Designing a minibinder against an Rrf2 family protein

The target is an Rrf2 family protein from Bacteroidota, or possibly one domain of it. The binding site is mostly helical, with a few loop residues, and mixes aliphatic and aromatic side chains with polar ones.

Target sequence: MNNLRFATLTHILLLLHSFKNEWLSSEWIAGSIYINAAIVRKELSVLHKKGFVETKKGKEGGYQLKIAADKILLSDVMKMVLLDGKIIDKKNNPNPECIIGKQINEKLDTLYQNINQQVFDYLNGQTLENFYQTFNK

The binder has 68 residues and meets this surface with two helices.

Starting binder: SEMELFMLLLRMIGLAAEYNRLKKAGKLTPAEEAAYLAQARRDWEEYLKLFREVVEEAEREGEEEERQ

The predicted pose of the binder on its target:
Amino acid sequence: MNNLRFATLTHILLLLHSFKNEWLSSEWIAGSIYINAAIVRKELSVLHKKGFVETKKGKEGGYQLKIAADKILLSDVMKMVLLDGKIIDKKNNPNPECIIGKQINEKLDTLYQNINQQVFDYLNGQTLENFYQTFNK
Amino acid sequence: SEMELFMLLLRMIGLAAEYNRLKKAGKLTPAEEAAYLAQARRDWEEYLKLFREVVEEAEREGEEEERQ
């Protein structure tokens, strides 16, 4: 789910930043946030592919941030979630062969695009470090 | 719900943004700063509770896909 994925990715990044001097395993991360480790490995693979984290092999290996937290834009995290979908998905798809149904689909697409854009604009300029600074100062 | 979790996270990010803006501008008294940080702590506690509930629900729905 796209809404849960944004929260999951953000939470993983916060953990990696909180423990930035350590290599965190996918199992440790999964236990810390109470998510199945296979799901955590999938999201870590996405973060690695996008250049946000680096890996170290071996028994004492794991994941660390590759990019400093003040360089990680929360809008970039949202882009990873939106790659294949919308933050708010429509579930109804009226008959597209009907002229009225086609007009309804076009209006719904415009509405969801506007909502997604407003969320993206809301996140603009906010870094992982900015968000992290309100925790436990 | 997943939407509720998402909206809470957006609120928390917005609070952090406002706090950092005011702090950078030198517009926070010590009492105001403490109030912002106390609210951020309360929101984080709510987030952790809600996140766990939402994730546990999603994992129960997905367990059959992981049995292969």
């Amino acid at each position: 789910m796209n809404n849960l994925r944004f929260a999951t990715l953000t939470h993983i990044l916060l953990l990696l930043h909180s423990f930035k001097n350590e290599w965190l395993s996918s199992e440790w991360i999964a236990g810390s946030i109470y998510i199945n480790a296979a799901i955590v490995r999938k999201e870590l693979s996405v973060l690695h592919k996008k250049g946000f984290v680096e890996t170290k092999k071996g028994k004492e290996g794991g994941y660390q941030l590759k990019i400093a937290a003040d360089k990680i834009l929360l809008s970039d995290v949202m882009k990873m979630v939106l790659l294949d979908g919308k933050i708010i998905d429509k579930k109804n798809n009226p008959n597209p062969e009907c002229i009225i149904g086609k007009q309804i689909n076009e209006k719904l697409d415009t509405l969801y695009q506007n909502i997604n854009q407003q969320v993206f604009d809301y996140l603009n300029g906010q870094t992982l470090e900015n968000f992290y600074q309100t925790f436990n100062k | 719900s997943e939407m509720e979790l998402f909206m809470l996270l957006l609120r928390m990010i917005g609070l952090a943004a406002e706090y950092n803006r005011l702090k950078k501008a030198g517009k926070l008294t010590p009492a105001e700063e403490a109030a912002y940080l106390a609210q951020a702590r309360r929101d984080w506690e709510e987030y952790l509770k809600l996140f766990r509930e939402v994730v546990e629900e999603a994992e129960r729905e997905g367990e059959e896909e992981e049995r292969q």

All structures and outcomes here are computed rather than measured, with effects on binding inferred from models of the complex. Each mutant is made from, and compared with, the best design so far, called the baseline.

1. L10Y ranks lower than the starting design. In the binder's first helix, Leu10 lies against target Val119, Tyr122 and Leu123, and its backbone hydrogen-bonds to Tyr122. The tyrosine mutant cannot be placed reliably, so it is only an inference that the larger ring fits poorly. Leucine stays.

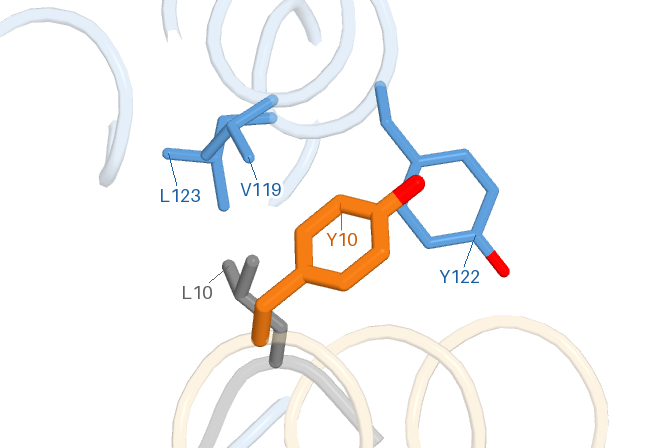
The L10Y substitution, with the old side chain in gray, the new one in orange, and target Val119, Tyr122 and Leu123 in blue. Each close-up shows one of several predicted models, with close polar atoms joined by dashes; the description keeps to bonds found in a majority of the models.

2. V55Y ranks higher and becomes the baseline. Val55, in the binder's second helix, reaches only Ile35 of the target. Tyrosine keeps that contact, extends to Leu4, Thr8 and Ile39, and hydrogen-bonds to Thr8. A long ring tipped with a hydroxyl seems well suited to this greasy patch with its polar threonine.

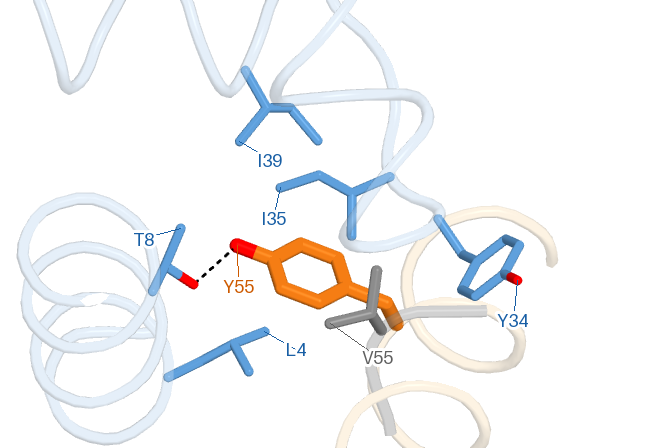
V55Y beside target Leu4, Thr8, Tyr34, Ile35 and Ile39.

3. With I13V, the design ranks lower. The binder's Ile13, in the first helix, nestles among target Phe6, Leu74, Leu123, Gln126 and Phe131. Valine is a carbon shorter and loses Phe6 and Leu123, probably leaving this hydrophobic pocket underfilled.

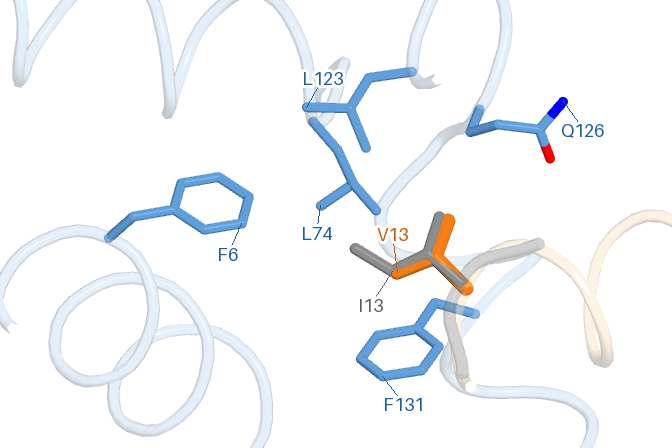
I13V among target Phe6, Leu74, Leu123, Gln126 and Phe131.

4. F51K ranks far lower. Phe51, on the binder's second helix, covers target Ala7, Thr8, Ile33 and Ile35, while the lysine mutant yields no trustworthy binding geometry. Trading an aromatic ring for a charge on this largely nonpolar surface is the likely cost.

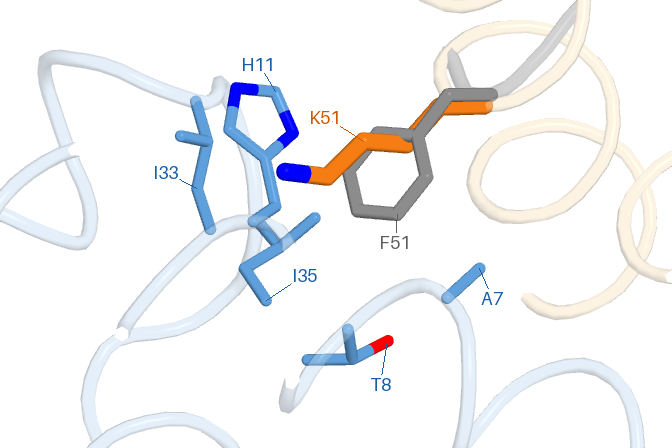
F51K laid onto the earlier design's pose, with target Ala7, Thr8, His11, Ile33 and Ile35.

5. The Y19T mutant ranks lower. Tyr19 of the binder's first helix rests on target Thr134, but threonine makes no consistent contact with the target. The shorter side chain apparently cannot span the gap.

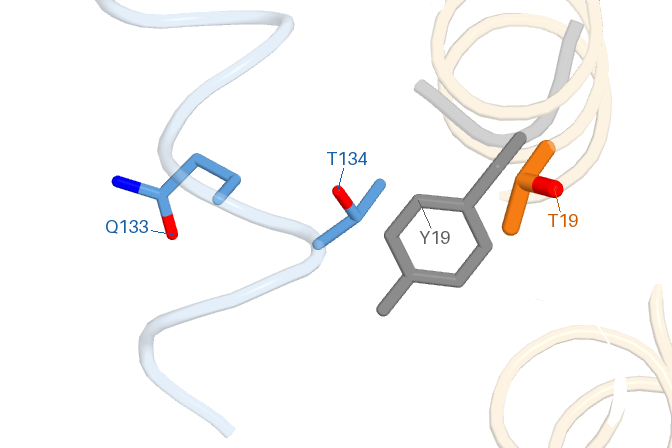
Y19T near target Gln133 and Thr134.

6. E2N leaves the ranking about the same and is not kept. Near the binder's N-terminus, Glu2 leans on target Met1 and Leu4, whereas asparagine only grazes Met1, Asn3 and Leu4. That loosening has little effect, suggesting that these contacts contribute little.

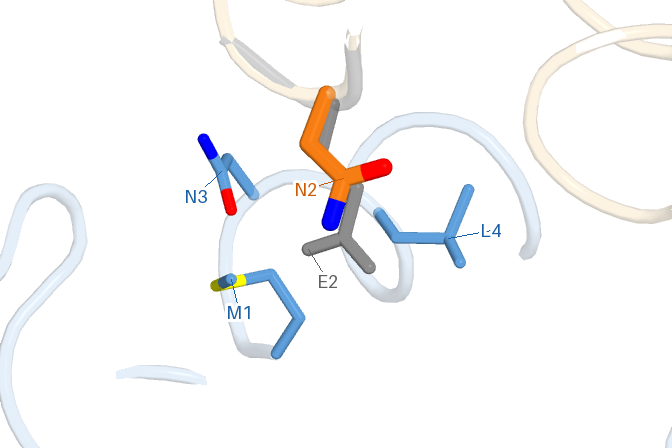
E2N with target Met1, Asn3 and Leu4.

7. Y47F ranks higher and joins V55Y in the baseline. In the binder's second helix, Tyr47 sits against target His11 and hydrogen-bonds to both His11 and the backbone of Ala7. Phenylalanine gives up those bonds and packs against the same residues, while the binder's Phe51 gains contact with His11. Burying a hydroxyl means stripping away its water, and here the hydrogen bonds may not repay that cost.

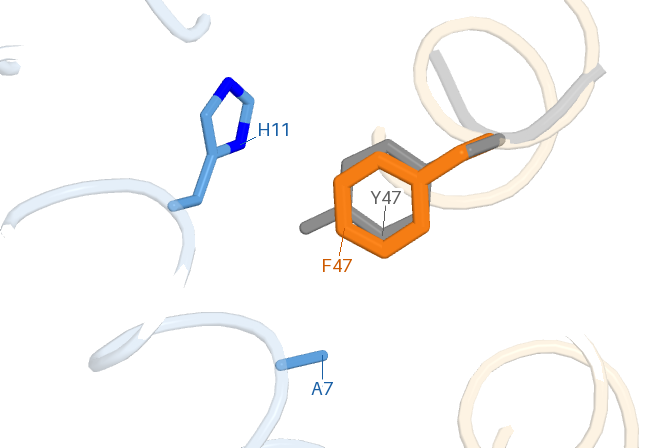
Y47F beside target Ala7 and His11.

8. The E2Q mutant ranks about level with the baseline. Glutamine touches target Leu4 just as glutamate does, and elsewhere the binder's Ala16 picks up target Thr134. The negative charge appears dispensable, but removing it brings no clear gain, so glutamate remains.

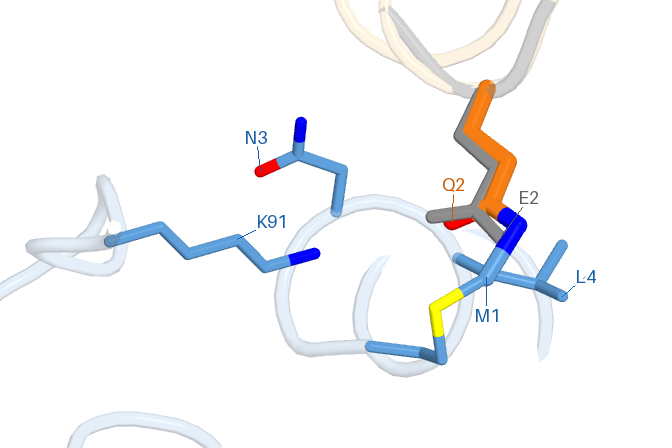
E2Q with target Met1, Asn3, Leu4 and Lys91.

9. With Y55I, the design ranks far lower. Isoleucine holds on to target Leu4 and Ile35 but loses Ile39 and the hydrogen bond to Thr8. The contact between binder Ala16 and target Thr134 appears here too, without rescuing the mutant. Hydrophobicity alone seems a poor replacement for tyrosine's reach and hydroxyl.

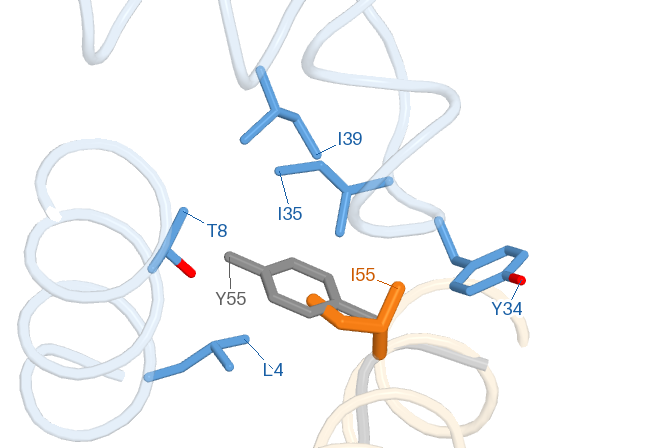
Y55I beside target Leu4, Thr8, Tyr34, Ile35 and Ile39.

10. E2N, now on the baseline carrying Y47F, again ranks about the same. The side chain's contact moves from target Leu4 to Met1, and binder Ala16 meets target Thr134. Neither shift seems to matter much, and the baseline stands.

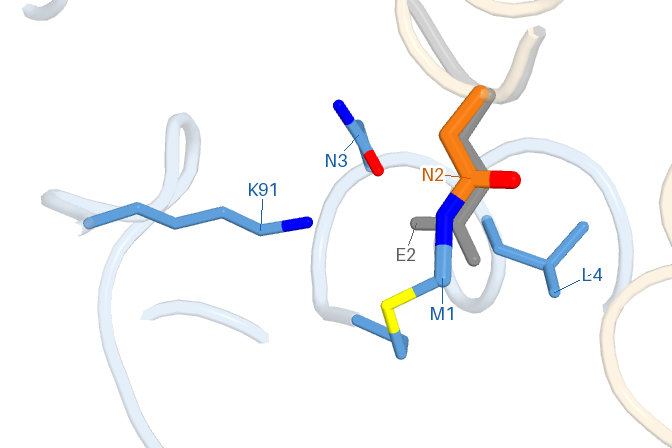
E2N near target Met1, Asn3, Leu4 and Lys91.

11. R11W ranks far lower. Arg11, in the binder's first helix, only brushes target Tyr122, yet with tryptophan the complex can no longer be modelled with confidence. So faint a contact does not explain the drop, although the ring's bulk or the lost charge might.

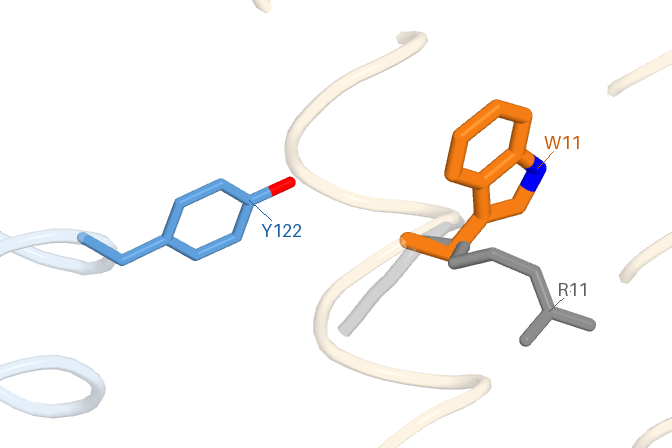
R11W laid onto the earlier design's pose, with target Tyr122.

12. The A40G mutant ranks higher and is carried forward. Ala40 of the binder's second helix presses on target Thr134, while glycine merely skims Thr134 and Phe135. New packing appears elsewhere, with binder Ala16, Asn20 and Arg41 meeting target Thr134, Asn130 and Phe135, respectively. Glycine usually destabilizes a helix, but removing the methyl group may let nearby residues settle closer to the target.

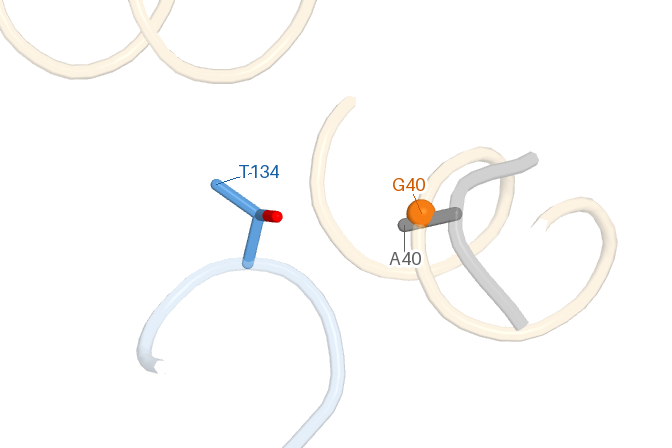
A40G next to target Thr134.

13. Y55I, repeated with A40G in place, ranks lower. Isoleucine again retains target Leu4 and Ile35, but forfeits Ile39 and both the packing and the hydrogen bond at Thr8. The binder's Phe51 also exchanges target Ile33 for Ala7. The preference for tyrosine therefore holds in both backgrounds.

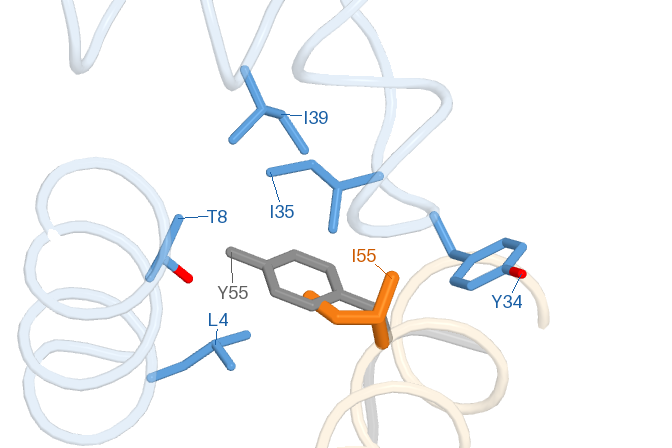
Y55I with target Leu4, Thr8, Tyr34, Ile35 and Ile39.

14. F47E ranks far lower. Glutamate stays against target His11 and hydrogen-bonds to it, but loses the ring's contact with Ala7. Binder Leu48 and Phe51 gain contacts with target His11 and Ala7, respectively. These additions probably cannot offset losing the ring and partly burying a charge.

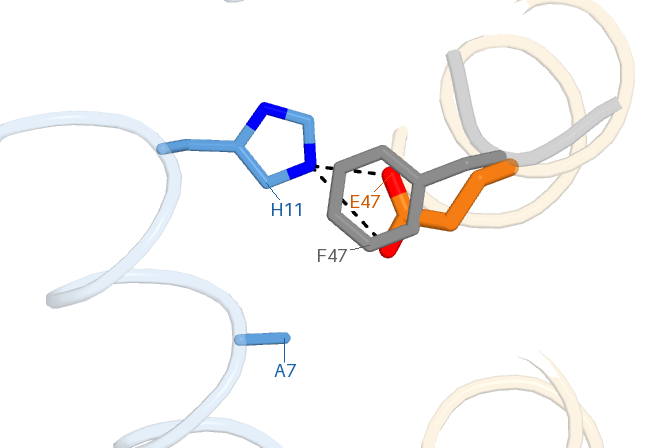
F47E beside target Ala7 and His11.

15. With N20F, the design ranks far lower. Asn20, in the binder's first helix, touches target Asn130 and hydrogen-bonds to its backbone. Phenylalanine spreads across Asn130, Gln133 and Thr134 but cannot form that bond. On this polar stretch, a well-placed amide seems worth more than broader contact.

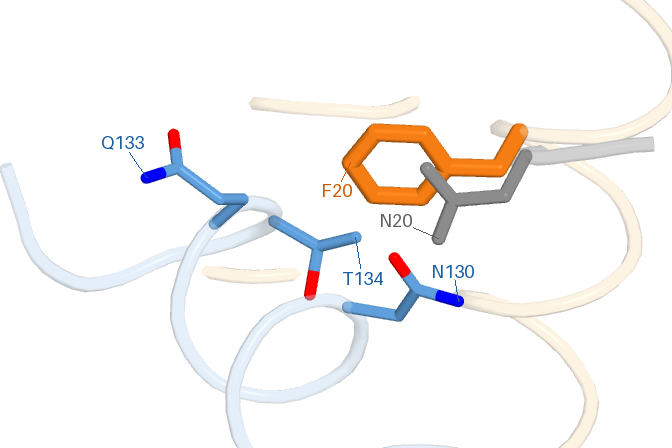
N20F near target Asn130, Gln133 and Thr134.

16. The F47N mutant ranks far lower. Asparagine hydrogen-bonds to target His11 but lacks the ring's packing against Ala7 and His11. Binder Leu48 and Phe51 gain the same contacts as with F47E, and binder Phe6 loses target Val119. Since asparagine is neutral, charge alone cannot explain both drops, and the missing nonpolar ring is the likelier common cause.

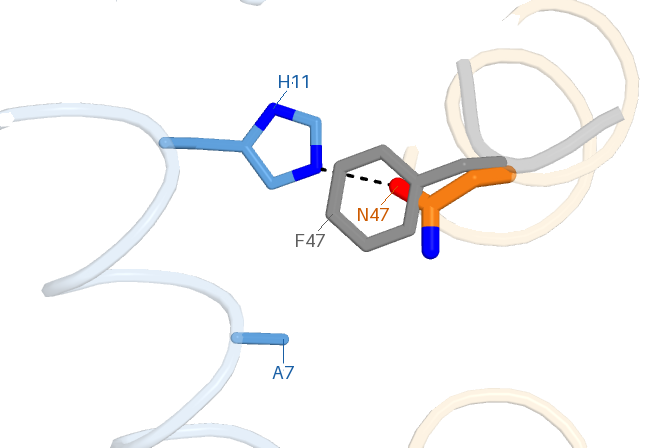
F47N with target Ala7 and His11.

17. E2D makes essentially no difference to the ranking and is not adopted. Aspartate keeps the charge on a shorter side chain and touches target Met1 instead of Leu4. As with asparagine and glutamine, the result points to a tolerant position at the edge of the interface.

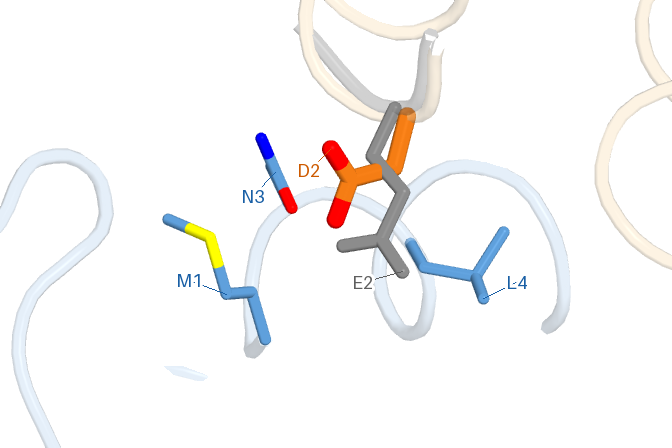
E2D beside target Met1, Asn3 and Leu4.

The best design overall is V55Y+Y47F+A40G, with all three substitutions in the second helix. It ranks far higher than the starting design, and its interface is predicted with confidence.

Final binder: SEMELFMLLLRMIGLAAEYNRLKKAGKLTPAEEAAYLAQGRRDWEEFLKLFREVYEEAEREGEEEERQ

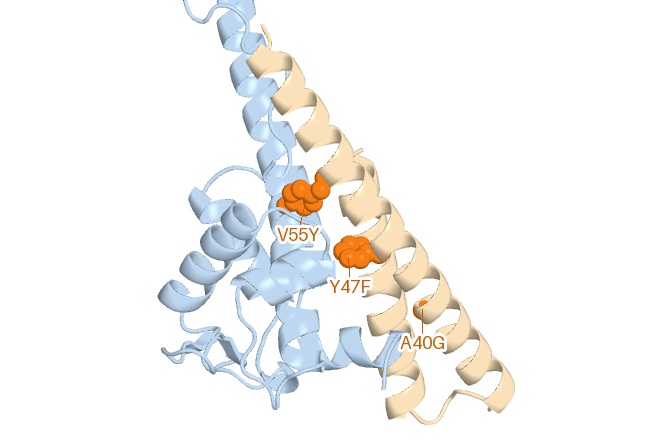
The whole final complex, with the target in pale blue, the binder in pale orange and the V55Y+Y47F+A40G substitutions as orange spheres.

The predictions favor a binder with closely fitted hydrophobic side chains along its first helix. Binder Leu10 lies against target Val119 and Tyr122, and binder Ile13 fills the pocket around target Phe6, Leu74 and Leu123. Farther along, the binder does better with the reach of Tyr19 toward target Thr134 and with the amide of Asn20 bonded to the backbone of target Asn130. Binder Phe6, Leu9 and Trp44 also make broad contacts in the model, though no mutant tests them.

On the binder's second helix, the predictions favor aromatic rings: Phe47 against target Ala7 and His11, Phe51 over target Ile33 and Ile35, and Tyr55 reaching target Ile39 while hydrogen-bonding to Thr8. Glycine is preferred to alanine at binder position 40, and position 2, in the first helix, accepts every polar residue tried. For predicted binding, the binder changes to avoid are shorter side chains at 13, 19 and 55, bulky aromatics at 10, 11 and 20, and charged or small polar replacements for the rings at 47 and 51.